Replacing nanobody side chains against the VbhA antitoxin domain of Suttonella indologenes

The target is the antitoxin VbhA domain-containing protein from the bacterium Suttonella indologenes, and the binder is a nanobody, a single antibody domain that grips its target mostly with three loops, CDR1, CDR2 and CDR3. The site is built mainly from helices, and it poses a mixed chemical problem. Apolar side chains and a few aromatic rings offer greasy surface that should be covered, while lysines, arginines and glutamates stand among them and call for charge or polarity in the right places. A good binder must satisfy both without forcing bulk or unpaired charge where there is no room for it. Every structure and every verdict on binding below came from computed models; nothing was measured in a laboratory.

Target sequence: MTASPITAKEKRIRLIAVNQVLNVIRGKGYEPSPAMRAAYDRYINGEIEWDMCKELVKKIAAKESQQNKSISGK
Starting nanobody sequence: DVQLVESGGGLVQAGGSLRLSCAASGFTFSKFVMYWGRQAPGKGREWVSGIDPSGGETAYASSVKGRFTISRDNAKNTLYLQMNNLKPEDTALYYCVKMDFGDDDDGGYYWPDMYWGQGTQVTVSS

Folding the sequences together gives this model.
């Protein structure tokens, strides 16, 4: 992946914001999957913006929910 | 309920200045990273600036660095954007943005989300 030109200050701000979300998730007893952590890291490093990060995480969550659910429904 | 109400937009000539305000309610404002975002006509939403909960660390998009200053007053639950040396390309609807999260009861997943205000229009004439 190609590194983004965003500044270290912006990366730190993005990291703080992402960590606030992740702390809520961990407080609910869940650890984000490696794929989700990779998407957040791409946002933090400036490779993607928040709208793309949100869409990637939603897709990952949906895929993982299907993989982790019983085969009874679909 | 989270509410973000932006104000301070208007029509200004290139080279001019505006100061935007965002009144926040429905959450503990001082605990959250806050952002300014904007959407120019015919374009997608763009991150403009961010500020940590204390106000001690700030960051800017390269297109506005040196011209815009983000600040916050945690006692007044208010976020600010001082915009100097405005250019026609700064014309946009400007949004106050709070990081938040969504959930998915199916599997208990949570993901990042953002709460956007209604926006305040900034128009910079040449």
């Amino acid at each position: 992946m190609t590194a983004s030109p965003i500044t270290a200050k912006e990366k730190r701000i993005r990291l703080i914001a992402v960590n606030q979300v992740l702390n809520v998730i961990r407080g609910k007893g869940y650890e984000p999957s490696p794929a989700m952590r990779a998407a957040y890291d791409r946002y933090i490093n400036g490779e993607i913006e928040w709208d793309m990060c949100k869409e990637l995480v939603k897709k990952i969550a949906a895929k993982e929910s299907q993989q982790n659910k019983s085969i009874s429904g679909k | 309920d989270v509410q973000l109400v932006e104000s301070g937009g208007g029509l200004v000539q290139a080279g001019g200045s505006l100061r935007l305000s965002c009144a926040a309610s429905g959450f503990t404002f001082s605990k959250f990273v806050m952002y300014w975002g904007r959407q120019a006509p015919g374009k997608g939403r763009e991150w403009v600036s961010g500020i940590d909960p204390s106000g001690g660390e700030t960051a800017y998009a390269s297109s506005v660095k040196g011209r815009f200053t983000i600040s916050r007053d945690n006692a007044k639950n208010t976020l600010y954007l001082q915009m100097n040396n405005l250019k026609p390309e700064d014309t946009a609807l400007y949004y106050c943005v709070k990081m938040d999260f969504g959930d998915d009861d199916d599997g208990g997943y949570y993901w990042p989300d953002m709460y956007w205000g209604q926006g305040t229009q900034v128009t910079v004439s040449s």

Residues are numbered sequentially along each chain, not by an antibody scheme. In the starting model, CDR3 covered most of the apolar surface: M99 lay against target A17, V21 and W50, F101 against V24, and P112 against V21, Y40, W50 and V57. Two salt bridges framed this, from binder E57 to target R12 and from binder D113 to target K54. In CDR1, Y35 hydrogen-bonded to target Y43. This design was the first template. Each mutant was compared with the template of the moment, and replaced it only if predicted binding improved.

The first mutant combined A59L in CDR2 with Y109F in CDR3. Predicted binding was essentially unchanged, and the template stayed. A59 had rested on target K9 and E10, whereas L59 met I13 instead. Y109 had touched A61, and F109 turned up beside V24, I25, K28 and Y30. One set of contacts was traded for another, which may be why little changed overall, though the two replacements cannot be judged separately.

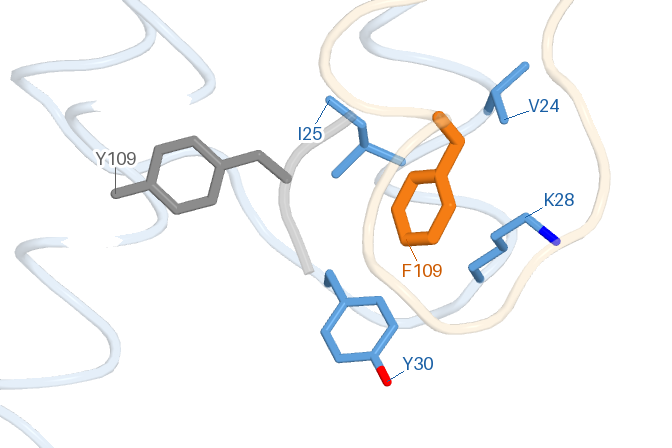
Y109F, with the template laid onto the mutant's pose, near target V24, I25, K28 and Y30; the old side chain is gray, the new one orange and the target's residues blue. Each close-up shows one of several predicted models, with close polar atoms joined by dashes; some don't hold up in repeat predictions, and the text doesn't count them.

Next came I51M in CDR2. The mutant came out level with the template in the prediction, so I51 was kept. Both side chains only grazed target I13. Swapping one apolar side chain for another at the edge of the contact probably had little to act on.

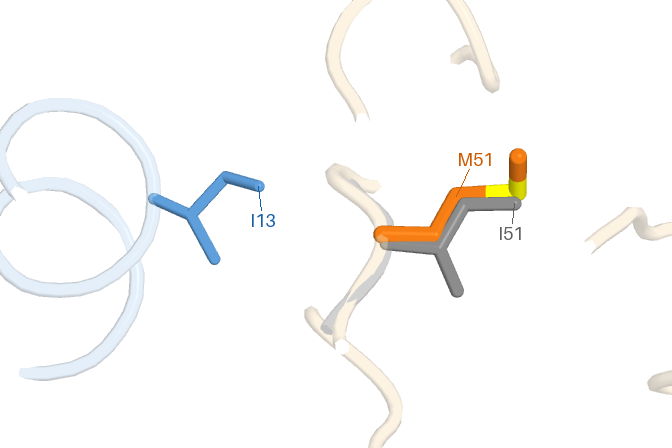
I51M, drawn with target I13.

The third mutant carried F101Y and P112G, both in CDR3. It was predicted to bind about as well as the template, which was retained. Y101 still covered V24, added contacts with I25 and K28, and hydrogen-bonded to K28. G112, with no side chain, gave up nearly all that P112 had touched, leaving only marginal contact with W50 and K54. The gains at 101 may have offset the losses at 112, but the pair was not separated here.

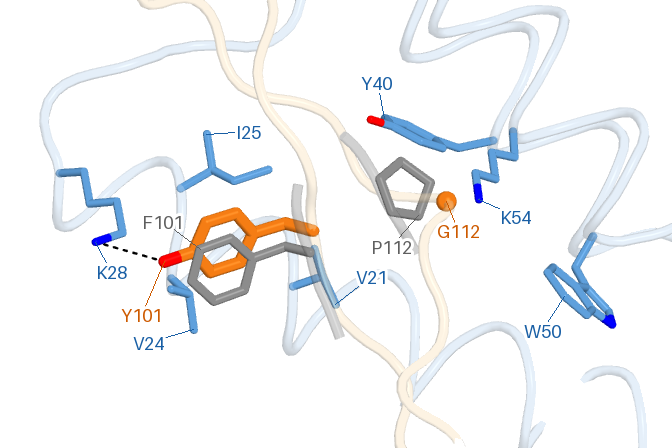
P112G and F101Y, drawn with target V21, V24, I25, K28, Y40, W50 and K54.

D52E, in CDR2, lengthened an acidic side chain while keeping its charge. Predicted binding did not move appreciably, and D52 remained in the template. Before and after, the residue stood at the margin of target I13 and I16. Small contacts appeared elsewhere, such as Y35 against I13, without a visible benefit. Keeping the charge may explain why the change was tolerated.

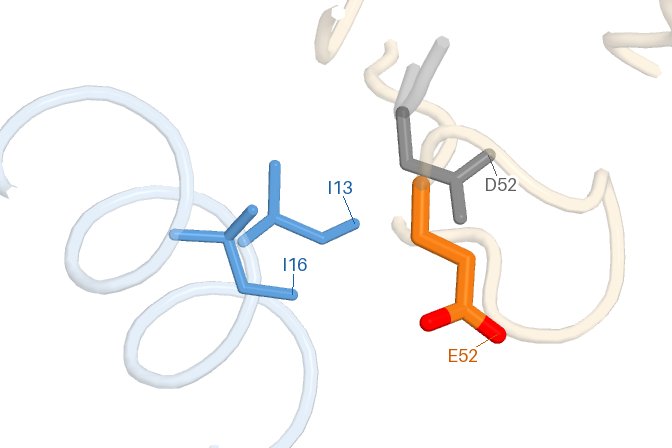
D52E, drawn with target I13 and I16.

G50D put an acidic side chain where CDR2 had none. The modelled interface deteriorated severely, and G50 was kept. The glycine had sat close to target I13, touching it only lightly. The mutant could not be placed with confidence, so there are no new contacts to read. The likeliest reason is that added bulk and charge did not suit a tight spot beside an apolar residue.

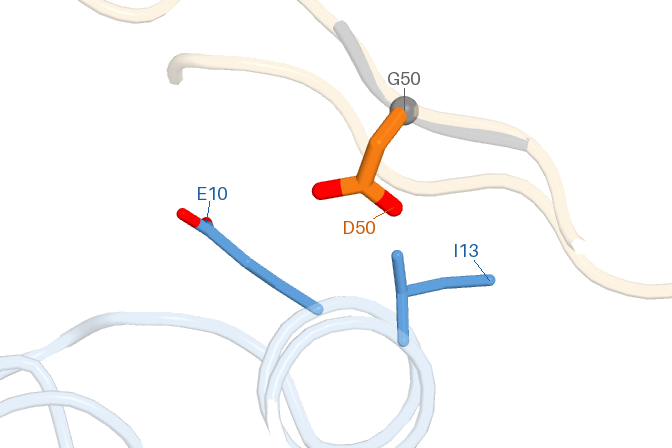
G50D, laid onto the template's pose, with target E10 and I13.

Y110F removed only a hydroxyl from a CDR3 aromatic ring. The prediction put mutant and template level, and Y110 stayed. The tyrosine had covered target I25 and K28; the phenylalanine held on to K28 alone. Since the ring was preserved, the hydroxyl seems to have mattered little.

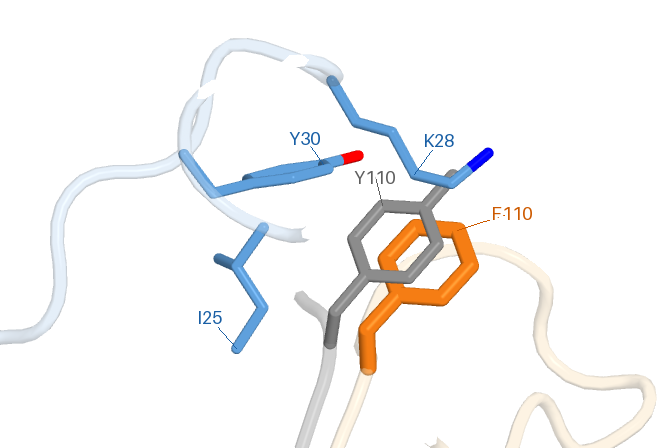
Y110F, drawn with target I25, K28 and Y30.

D52F returned to the position where glutamate had been tolerated, this time with a large aromatic ring. It was predicted to impair binding drastically, and D52 was retained. The aspartate had stood at the edge of I13 and I16, and the model gave no trustworthy placement for the phenylalanine mutant. Loss of the acidic charge or the bulk of the ring could be to blame; the contacts do not say which.

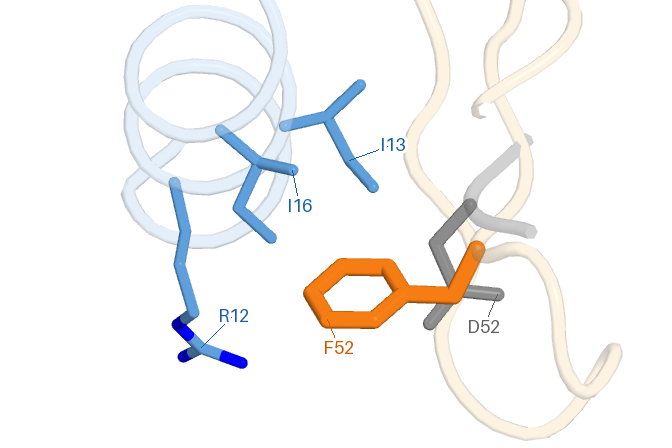
D52F, drawn with target R12, I13 and I16.

The next mutant joined D100E to P112R in CDR3. It came out behind in the prediction, and neither replacement was adopted. D100 had skirted target V21, while P112 had covered V21, Y40, W50 and V57. No reliable pose emerged for the mutant. A positive charge entering a largely apolar and aromatic patch is a plausible cause, but D100E may have contributed.

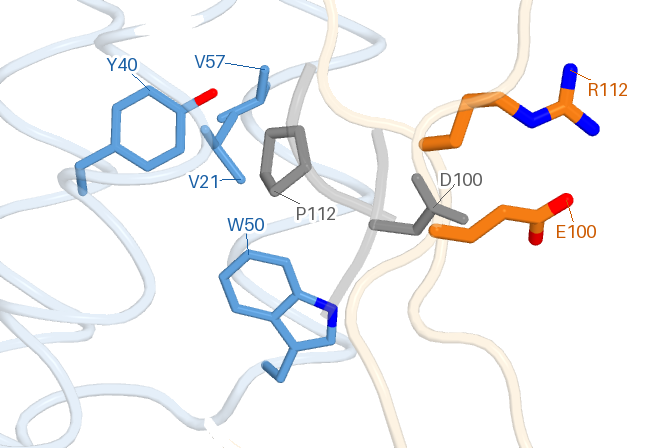
P112R and D100E, laid onto the template's pose, with target V21, Y40, W50 and V57.

D113P replaced the acidic CDR3 residue that paired with target K54. Predicted binding was sharply reduced, so D113 stayed. The aspartate had both touched K54 and formed a salt bridge with it. Proline carries no charge and cannot make that bridge, which probably accounts for at least part of the loss; the mutant's own pose was too uncertain to show more.

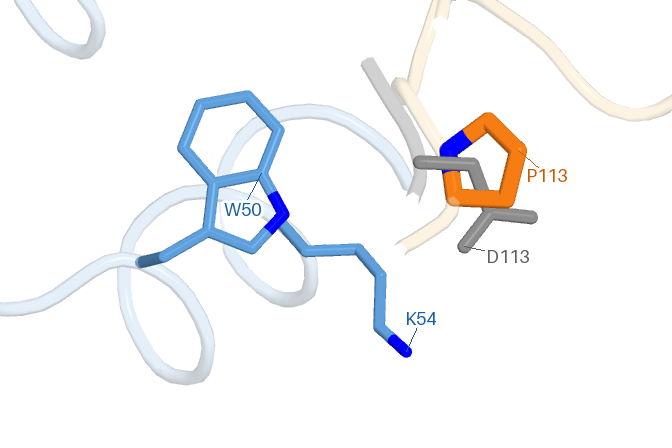
D113P, drawn with target W50 and K54.

D100S exchanged an acidic side chain in CDR3 for a small polar one. The modelled interface improved, and S100 was carried forward into a new template. The direct change was modest: D100 had only brushed target V21, and S100 did the same to V21 and W50. Elsewhere V33 reached Q20, Y35 met I13 and Y110 met Y30. Removing a charge beside apolar V21 may have helped, though such light contacts do not fully explain the gain.

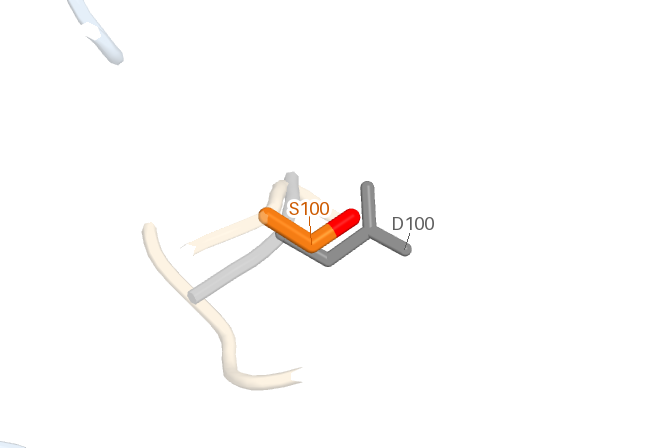
D100S in CDR3, with no target residue close enough to be drawn.

On this template, A59D was combined with P112L. The mutant was predicted to bind far less well, and both original residues were kept. A59 had lain against target K9 and E10, and P112 against Y40, W50, C53, K54 and V57. The new pose was not dependable enough to interpret. An acidic side chain close to target E10 could be repelled, but this mutant alone cannot assign the blame.

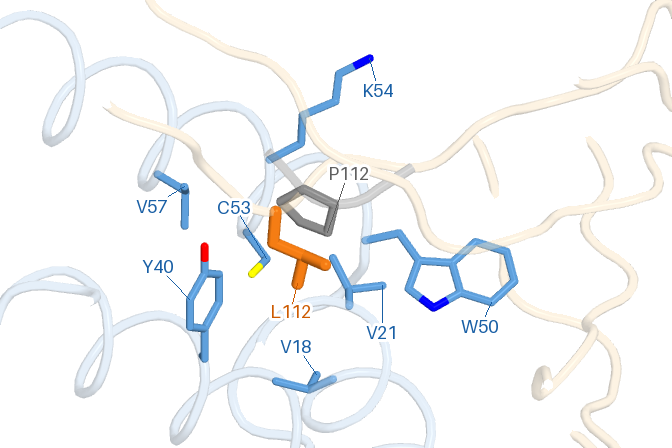
P112L, drawn with target V18, V21, Y40, W50, C53, K54 and V57.

Y35W in CDR1 was then paired with E57T in CDR2. Together they came out ahead in the prediction, and both entered the template. Y35 had touched target I13; W35 covered I13 and R14. T57 kept the contacts with K9 and I13 but gave up the salt bridge that E57 had made with R12. The broader aromatic surface of tryptophan may have more than repaid that loss, although the share of each replacement is unknown.

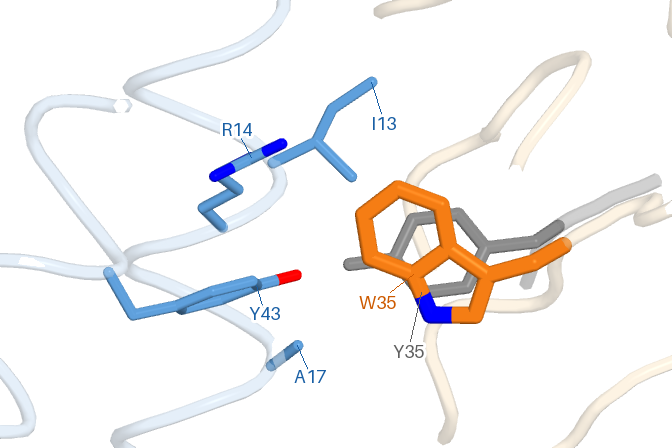
Y35W, drawn with target I13, R14, A17 and Y43.

S100A and Y110V followed, both in CDR3. Predicted binding was reduced, and the template kept S100 and Y110. A100 grazed V21 and W50 just as the serine had. V110 still met I25 and K28 and added V24, but lost Y30. Because Y110F had kept the ring and cost nothing in the earlier template, loss of the aromatic ring is a reasonable suspect, with S100A not excluded.

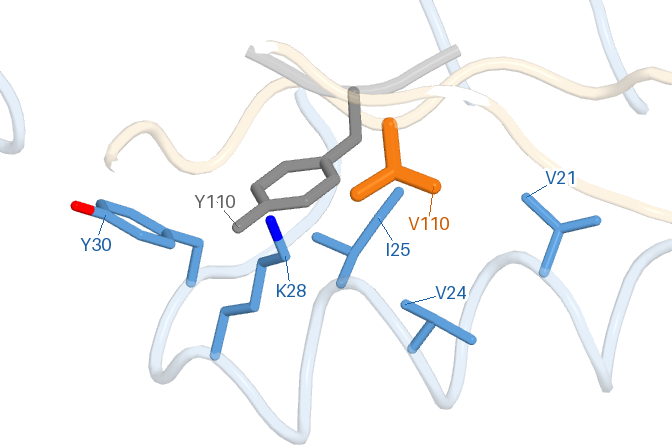
Y110V, drawn with target V21, V24, I25, K28 and Y30.

F101Y was now tried alone. Again predicted binding was unchanged, and F101 stayed. The tyrosine hydrogen-bonded to target K28 and kept its contact with V24, but no longer touched I25. A polar gain set against an apolar loss would fit the even result.

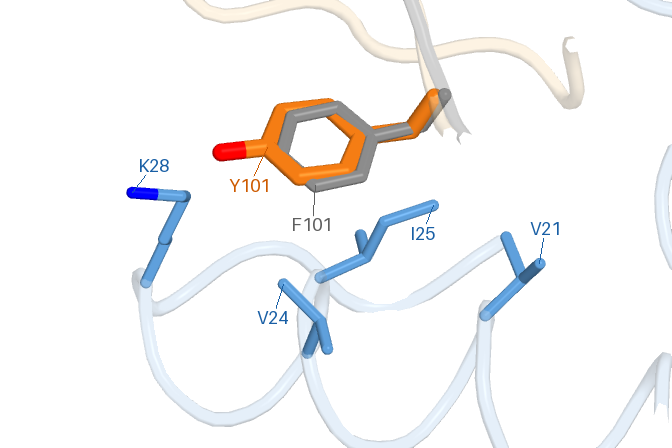
F101Y, drawn with target V21, V24, I25 and K28.

P112L was also tested alone. The modelled interface improved, and L112 joined the template. The proline had leaned on Y40, W50, C53, K54 and V57. The leucine shifted to V18, V21, L22 and Y40, and its backbone hydrogen-bonded to Y40. A flexible apolar side chain probably suits this greasy patch. The result also casts suspicion on A59D in the earlier pair, although the template had changed in between.

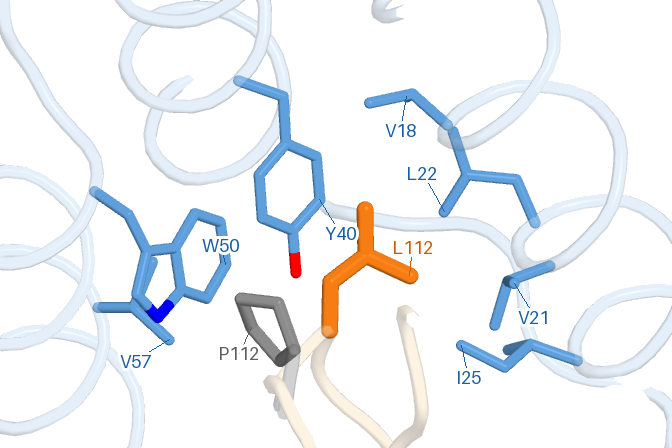
P112L, drawn with target V18, V21, L22, I25, Y40, W50 and V57.

L112G stripped that side chain away. The mutant was predicted to impair binding severely, so L112 was retained. Contacts with V18, V21, L22 and Y40 vanished, leaving a backbone hydrogen bond to W50. Losing the apolar side chain is the simplest explanation. Glycine had seemed harmless when it replaced proline alongside F101Y, so its cost appears to depend on what it replaces and on the surrounding template.

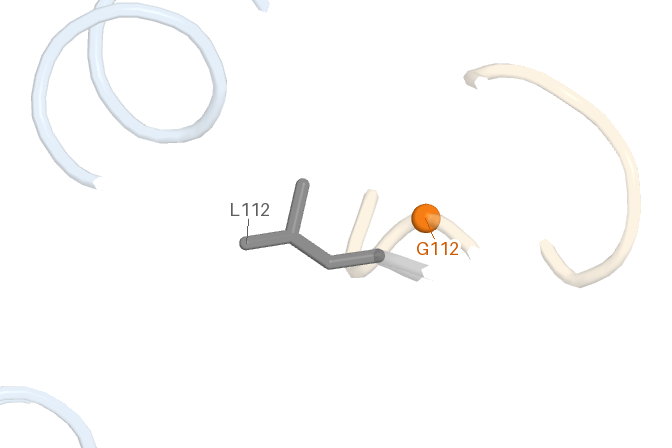
L112G, with the template laid onto the mutant's pose and no target residue close enough to be drawn.

The best design overall was therefore the template carrying D100S, Y35W, E57T and P112L. It was predicted to bind far better than the starting nanobody, with a confidently modelled interface.

Final nanobody sequence: DVQLVESGGGLVQAGGSLRLSCAASGFTFSKFVMWWGRQAPGKGREWVSGIDPSGGTTAYASSVKGRFTISRDNAKNTLYLQMNNLKPEDTALYYCVKMSFGDDDDGGYYWLDMYWGQGTQVTVSS

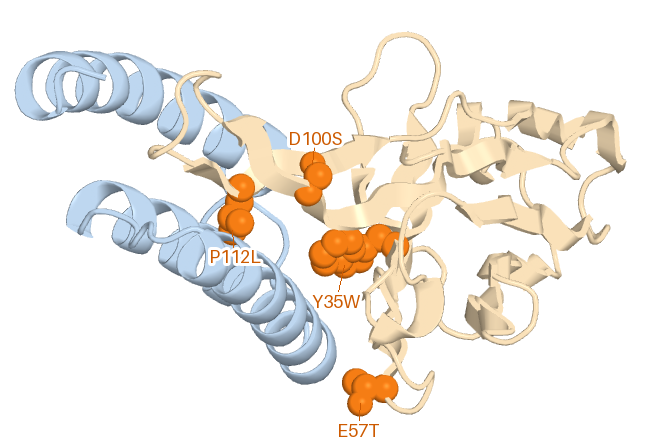
The whole final complex, with the target pale blue, the binder pale orange, and the side chains that differ from the start shown as orange spheres.

What this target wants, as far as the predictions go, is an apolar and aromatic core in CDR3 with charge kept to selected places. Position 112 favors leucine against V18, V21, L22 and Y40; glycine there was costly once leucine was in place, and arginine is suspect. Position 101 accepts either phenylalanine or tyrosine near V24 and K28, and position 110 appears to want an aromatic ring by I25 and K28. At 100, a small polar serine was favored over aspartate. At 113, the predictions favor keeping the aspartate that pairs with K54. In CDR1, tryptophan at 35 is promising over I13, R14 and A17, but it was only tested together with E57T. In CDR2, the predictions favor leaving G50 bare, keeping an acidic residue at 52, and avoiding an aromatic ring there; an acidic residue at 59, near E10, is best treated with caution.